# Fitting a minibinder to a helical site on an ANTAR domain-containing protein

A helical surface that mixes exposed leucines with charged side chains poses two problems: a binder must cover the nonpolar groups and leave the polar ones with partners or water. The target here is an ANTAR domain-containing protein from Streptomyces, and the binder has 69 residues.

Target sequence: MAAAPELEVVQVLADAAALGLQNRRAYTRCRTLSGQLQEALSSRVRIEQAKGMLAERWGVRADQAFVALRQYARRRRLALDRAAGMVIEGAAADAELRREIDEGPEGPAWSPGHQGV

Starting binder: LEELKRRAARVKDPSVRRLLETMLFKIEILEPFIEEAEREGDDSPQTRAYRAIVREAMRTIRRMLRRAA

Predicted structure:
Amino acid sequence: MAAAPELEVVQVLADAAALGLQNRRAYTRCRTLSGQLQEALSSRVRIEQAKGMLAERWGVRADQAFVALRQYARRRRLALDRAAGMVIEGAAADAELRREIDEGPEGPAWSPGHQGV
Amino acid sequence: LEELKRRAARVKDPSVRRLLETMLFKIEILEPFIEEAEREGDDSPQTRAYRAIVREAMRTIRRMLRRAA
């Protein structure tokens, strides 16, 4: 039979290997979560950028621009950050986005100034 | 969150320290956006996913800080 010291050494080595695997898994998990946090942050930044661009372009408050962006996303069945990306890239039709402000709380009678006109 | 940031700054391994500090910074910036969305009643899958990621990140950071202690 293996001497008790030899079994103890094997058991210590197995315990050390298990601890090393746990440490490596935790670090890898942290790196993955850091990437997911970055993706979430980038998504929020795109939304804020689009809000700012629309607010500046239309001469309206950011919350009014956000309402328009959200309704546009809903009508197109897009995630909000996808709709924001389209605004940033210039792929979203300005007239369609602006319609959400005109049909907002006061309906078609609300007509904030068209930027650049 | 401030206590976790202080503990993370004391981590001796530079790679682990930088990773934890980066994660805590991202959480700190994200939290107001998530809270605002929840306050406005936004129960979208995207908002729920962000809350879940923050929650899991916080759990994992605490576990790493125990191991680094």
């Amino acid at each position: 039979m293996a001497a008790a010291p030899e079994l103890e050494v094997v058991q210590v080595l197995a315990d050390a290997a298990a601890l090393g695997l746990q440490n490596r898994r935790a670090y890898t998990r942290c790196r993955t979560l850091s990437g997911q946090l970055q993706e979430a942050l980038s998504s929020r930044v795109r939304i804020e950028q689009a809000k700012g661009m629309l607010a500046e372009r239309w001469g309206v408050r950011a919350d009014q621009a956000f309402v328009a962006l959200r309704q546009y996303a809903r009508r197109r069945r897009l995630a909000l950050d996808r709709a924001a990306g389209m605004v940033i890239e210039g792929a979203a039709a300005d007239a369609e986005l602006r319609r959400e402000i005109d049909e907002g709380p006061e309906g078609p009678a609300w007509s904030p100034g068209h930027q650049g006109v | 969150l401030e206590e976790l940031k202080r503990r993370a700054a004391r981590v001796k391994d530079p790679s682990v320290r930088r990773l934890l500090e980066t994660m805590l910074f991202k959480i700190e910036i994200l939290e107001p956006f998530i809270e605002e969305a929840e306050r406005e009643g936004d129960d979208s899958p995207q908002t729920r996913a962000y809350r879940a990621i923050v929650r899991e990140a916080m759990r994992t950071i605490r576990r790493m800080l125990r191991r680094a202690a």

All structures and changes in binding are computed, not measured. Each variant derives from the best design so far, and its mutations carry forward only where stated. Mutated residues belong to the binder, and their contact partners to the target.

## 1. E40M/A57M

Glu40 in binder helix 2 has no steady partner, while Ala57 in helix 3 rests against target Leu37. The predicted outcome is a large loss of affinity. No reliable bound structure emerges; methionine may crowd Leu37.

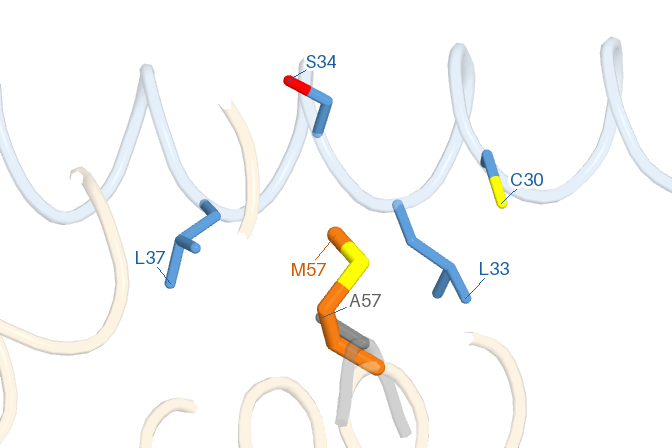
A57M near target Cys30, Leu33 and Leu37, with the old side chain gray, the new one orange and target residues blue. These views use one predicted model apiece and draw its polar contacts as dashes; some don't hold up in repeat predictions, and the text doesn't count them.

## 2. E56W/T60Y

In helix 3, Glu56 forms a salt bridge with target Arg29 and touches Leu33; Thr60 contacts both and Cys30. The mutant should bind far less avidly than the starting design. Its placement is uncertain, plausibly because two bulky rings arrive as a charge pair disappears.

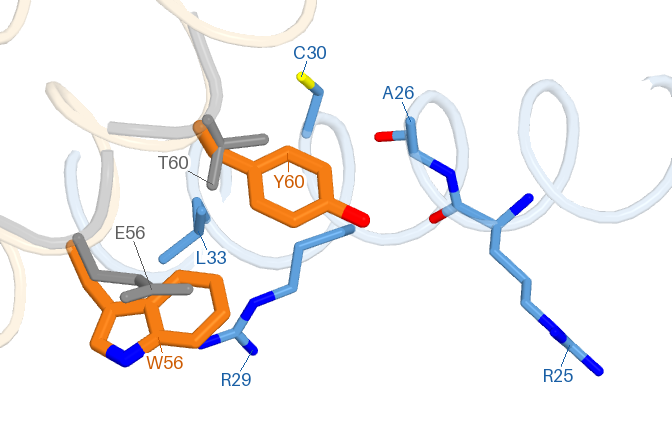
E56W/T60Y laid onto the earlier pose, near target Arg29, Cys30 and Leu33.

## 3. L19W/F33W/R63M

In helix 2, Leu19 contacts target Tyr27, Cys30 and Arg31, and Phe33 contacts Arg44 and Glu48. Arg63 in helix 3 lacks a steady partner. In prediction, this looks like a step backward. Trp19 retains only Cys30, Trp33 meets Leu41, Arg44 and Val45, and Met63 stays unengaged. Contacts elsewhere loosen, suggesting that the tryptophans displace the binder.

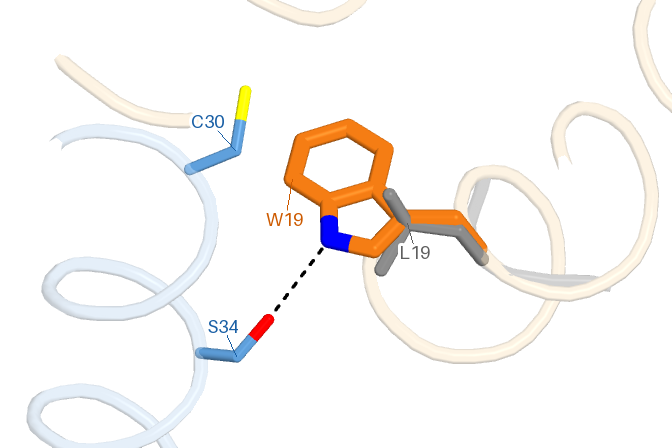
L19W near target Cys30 and Ser34, with the old binder laid onto the new pose.

## 4. T60A

Thr60 lies against target Arg29, Cys30 and Leu33. The computed effect on binding is favorable, and T60A carries forward. Alanine only grazes these residues, while binder Arg67 gains a hydrogen bond to Gln22 and contact with Asn23. Removing a branched, polar side chain may let the helices settle together.

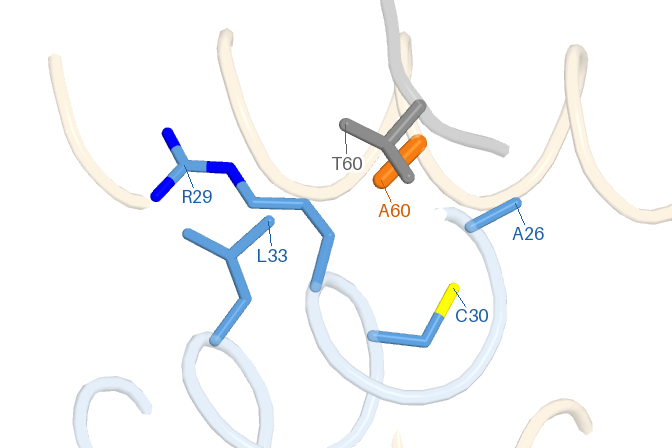
T60A near target Arg29, Cys30 and Leu33.

## 5. K26G/A60Q

Lys26 in helix 2 hydrogen-bonds to target Ser34 and contacts Leu37 and Gln38; Ala60 skims Arg29, Cys30 and Leu33. Predicted binding is greatly diminished, with no dependable pose. Glycine may weaken the helix and its packing, and glutamine may crowd the target.

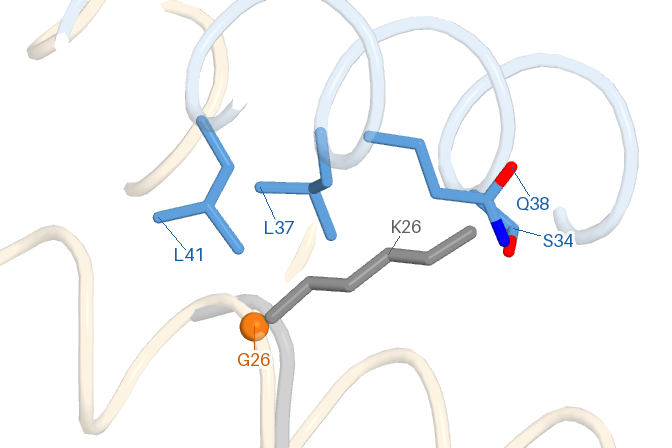
K26G near target Ser34, Leu37 and Gln38.

## 6. F33L/Q46R/A60K

Phe33 leans on target Arg44 and Glu48. Gln46 in helix 3 brushes Ser43, Ile47, Leu80 and Asp81, and Ala60 lies near Arg29. Modelled affinity decreases sharply, and the binder cannot be placed reliably. Lysine's bulk and charge beside Arg29 are one possible cause.

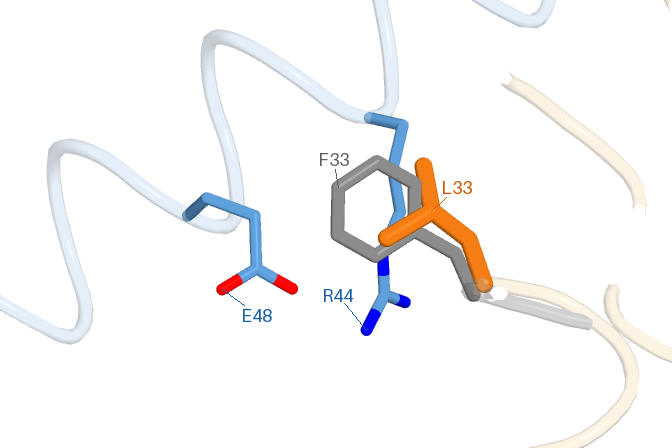
F33L laid onto the earlier pose, near target Arg44 and Glu48.

## 7. S15K/L19M/D42T

Ser15 in helix 2 grazes target Tyr27, Leu19 contacts Tyr27, Cys30 and Arg31, and loop residue Asp42 brushes Phe66 and Arg70. The predicted outcome is essentially unchanged affinity. Lys15 reaches Tyr27, and Thr42 has no steady partner. Met19 keeps leucine's contacts, suggesting that either aliphatic chain fits.

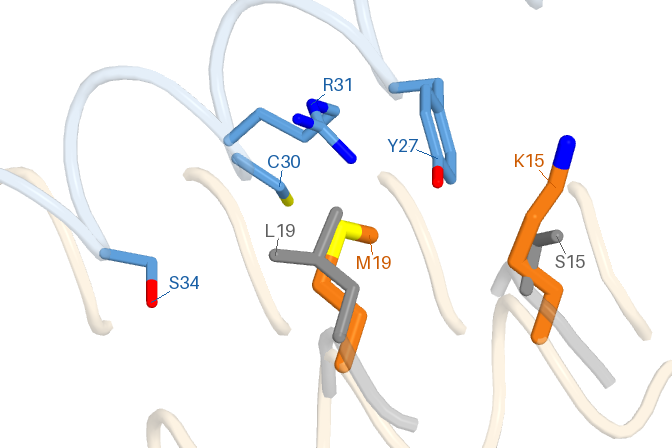
S15K/L19M near target Tyr27, Cys30 and Arg31.

## 8. Q46D

Gln46 lies loosely beside target Ser43, Ile47, Leu80 and Asp81. The mutant is expected to bind much as the best design so far does. Aspartate merely brushes Leu80, so neither side chain seems to contribute much in this pose.

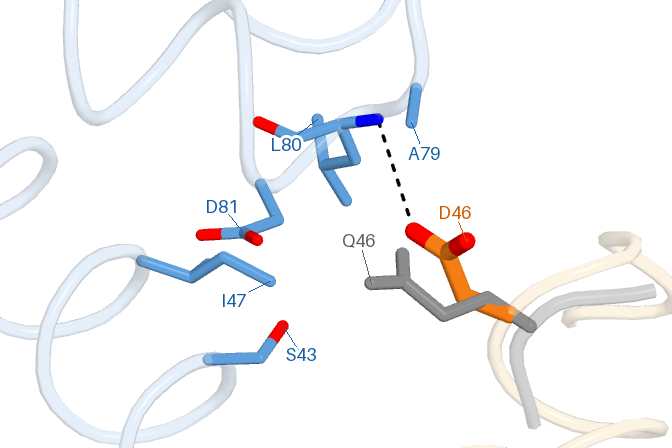
Q46D near target Ser43, Leu80 and Asp81.

## 9. A52R

Ala52 in helix 3 makes no lasting target contact. The prediction shows no real difference. Arginine also finds no partner, probably because this position lies outside the interface.

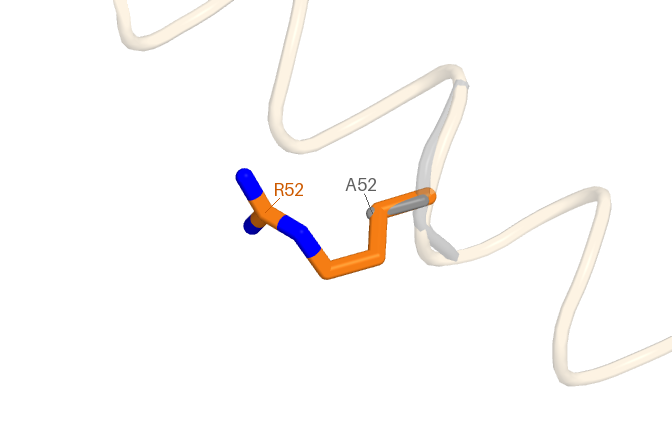
A52R, with no target residue close enough to draw.

## 10. K26Y/Y50H

Lys26 engages target Ser34, Leu37 and Gln38, while Tyr50 in helix 3 contacts Ala40 and hydrogen-bonds to Ser43. The computed effect is favorable, and both mutations carry forward. Tyr26 spreads over Leu37, Gln38 and Leu41; His50 keeps Ala40 and hydrogen-bonds to Arg44. Binder Glu40 and Asp42 gain salt bridges with target Lys51 and Arg44, respectively. Broader nonpolar coverage and new charge pairing may both help, but neither mutation can be credited alone.

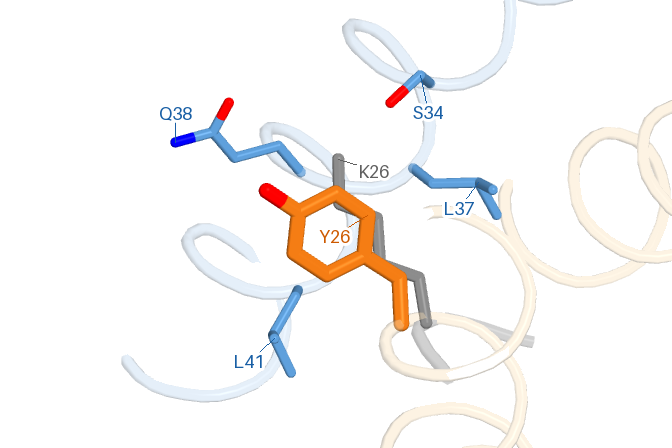
K26Y near target Leu37, Gln38 and Leu41.

## 11. I29E/S44L/A57Y

Ile29 in helix 2 covers target Leu41, loop residue Ser44 grazes Leu80, and Ala57 meets Leu37. Predicted binding is greatly diminished, leaving no trustworthy pose. Tyrosine may be too large beside Leu37, and glutamate poorly suited to Leu41.

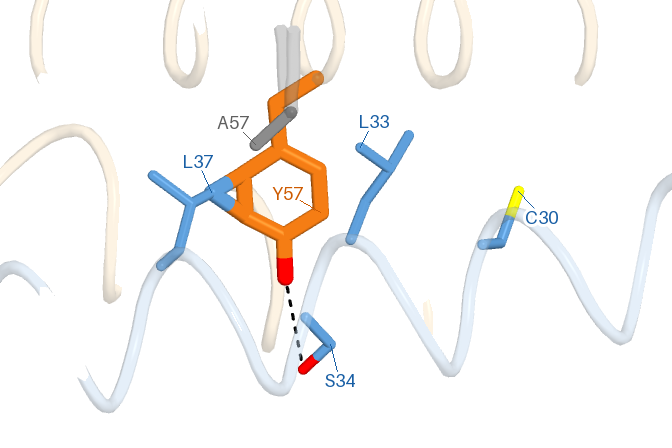
A57Y near target Cys30, Leu33 and Leu37.

## 12. Q46D/I61V/R67L

Along helix 3, Gln46 now hydrogen-bonds to target Ser43 and the backbone of Leu80 and Asp81. Ile61 skims Cys30, and Arg67 now only brushes Gln22, Asn23 and Ala26. Modelled affinity increases, and all three mutations carry forward. Asp46 keeps the backbone bonds and contacts Leu80, Val61 remains marginal, Leu67 rests on Asn23, and binder His50 gains a hydrogen bond to Ser43. Carboxylates suit backbone NH groups, but Q46D alone is neutral in variant 8, so the gain may depend on the changed background or the other mutations.

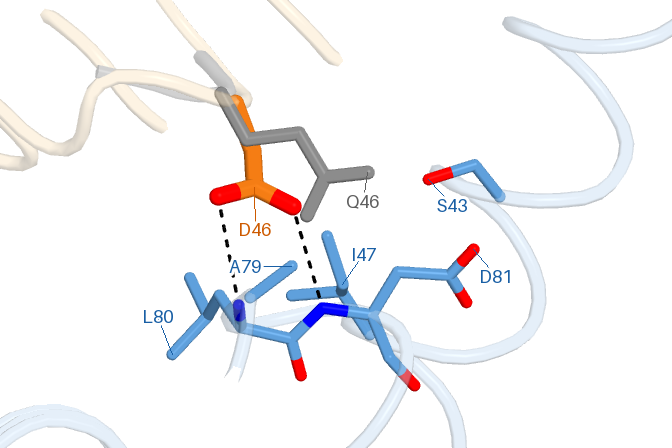
Q46D near target Ser43, Leu80 and Asp81.

## 13. I53L/A57S

Ile53 in helix 3 contacts target Gln36 and Leu37, and Ala57 also meets Leu37. The predicted outcome is a loss of affinity. Both replacements keep these partners, but the binder's Glu40 and Asp42 salt bridges disappear, as does its His50 bond to Ser43. Altered shape or polarity beside Leu37 may shift the binder.

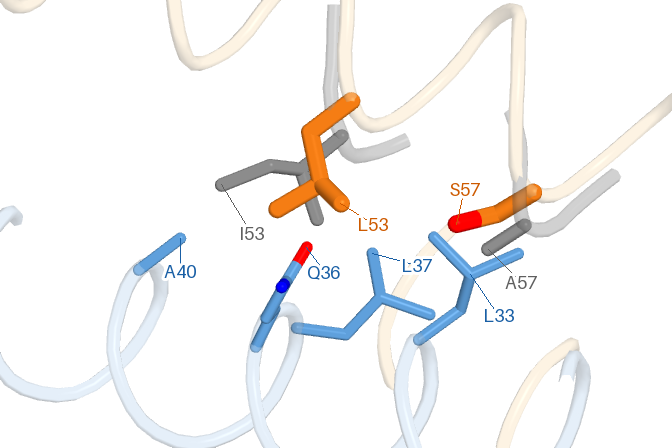
I53L/A57S near target Gln36 and Leu37.

## 14. V16Q/H50L

Val16 in helix 2 touches target Tyr27; His50 contacts Ala40 and hydrogen-bonds to Ser43 and Arg44. The mutant is expected to bind less avidly than the best design so far. Gln16 keeps Tyr27 and bonds to Asn23, but Leu50 scarcely reaches the target, and the same two salt bridges vanish. Losing histidine's hydrogen bonds is a likely cause.

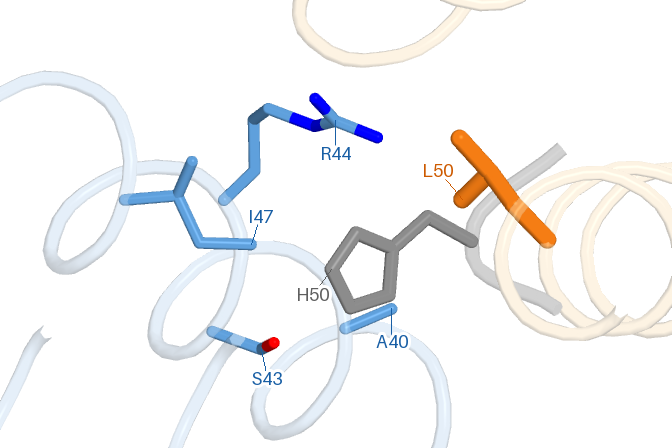
H50L near target Ala40, Ser43 and Arg44.

## 15. I29E/S44D

Ile29 rests on target Leu41, and Ser44 grazes Leu80. In prediction, this is a setback. Glu29 still meets Leu41, Asp44 only brushes Arg70, and both salt bridges again disappear. Holding a charge against leucine probably costs hydration without compensation.

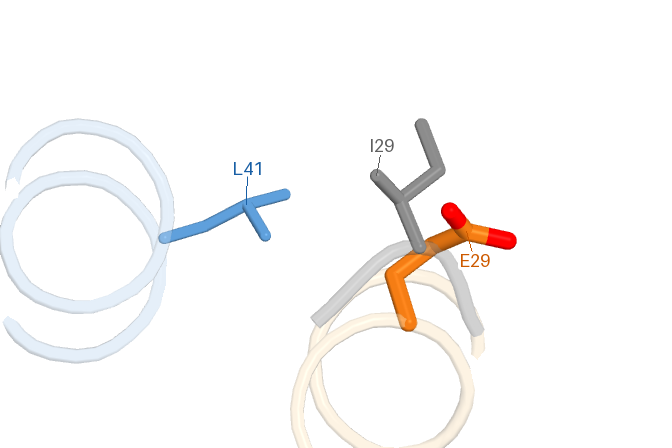
I29E near target Leu41.

## 16. I53M/A57I

Ile53 and Ala57 share target Leu37, with Ile53 also touching Gln36. The computed effect is strongly unfavorable, and no reliable complex emerges. Crowding at position 57 would fit the methionine and tyrosine variants, although none isolates that position.

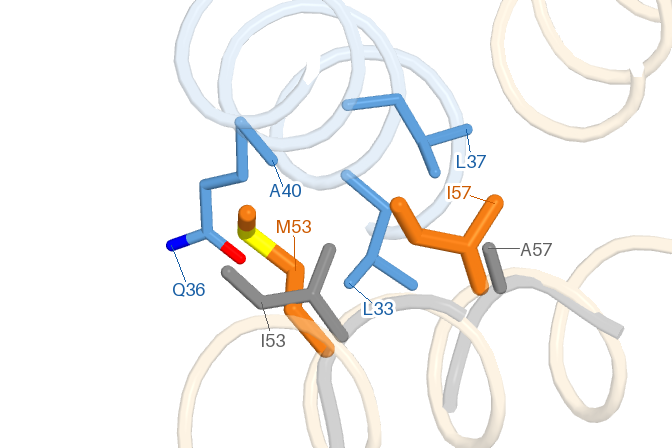
I53M/A57I laid onto the earlier pose, near target Gln36 and Leu37.

## 17. A37R/D46I

Binder Ala37 in helix 2 skims target Arg44 and Glu48, while Asp46 bonds to the backbone of Leu80 and Asp81. Predicted binding is diminished. Arg37 approaches the like charges of target Arg44 and Lys51, whose salt bridges disappear, and Ile46 touches Asp81 without hydrogen bonding. Repulsion and lost bonds may both contribute.

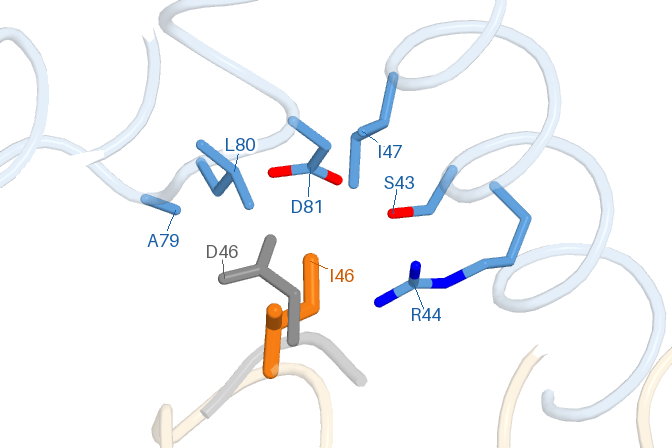
D46I near target Ser43, Leu80 and Asp81.

## What the predictions favor

The best design overall is variant 12, carrying K26Y/Q46D/Y50H/T60A/I61V/R67L. It is predicted to bind far better than the starting design, with a confidently modelled interface.

Final binder: LEELKRRAARVKDPSVRRLLETMLFYIEILEPFIEEAEREGDDSPDTRAHRAIVREAMRAVRRMLRLAA

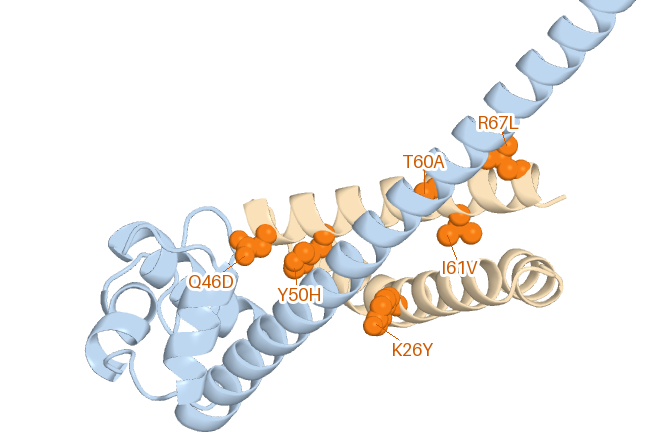
The final complex, with the target pale blue, the binder pale orange and side chains that differ from the start as orange spheres.

The predictions favor a largely nonpolar face along the target helix from Tyr27 to Leu41. The binder supplies leucine or methionine at 19, tyrosine at 26, and Met23, Ile27, Ile29, Leu30, Ile53 and Met64. Small residues are favored at 57 and 60, although only alanine at 60 has support from a single mutation.

Around this core, the models favor polar partners: binder His50 for target Ser43 and Arg44, a hydrogen-bonding side chain at 46 for the Leu80 and Asp81 backbone, and acids at 40, 42, 43 and 56 for Lys51, Arg44, Arg70 and Arg29, respectively.

Judging from combined mutations, the predictions disfavor bulk at binder positions 57 and 60, tryptophans at 19 and 33 together, glycine at 26, an acid at 29, aliphatic residues at 46 and 50, and positive charge at 37.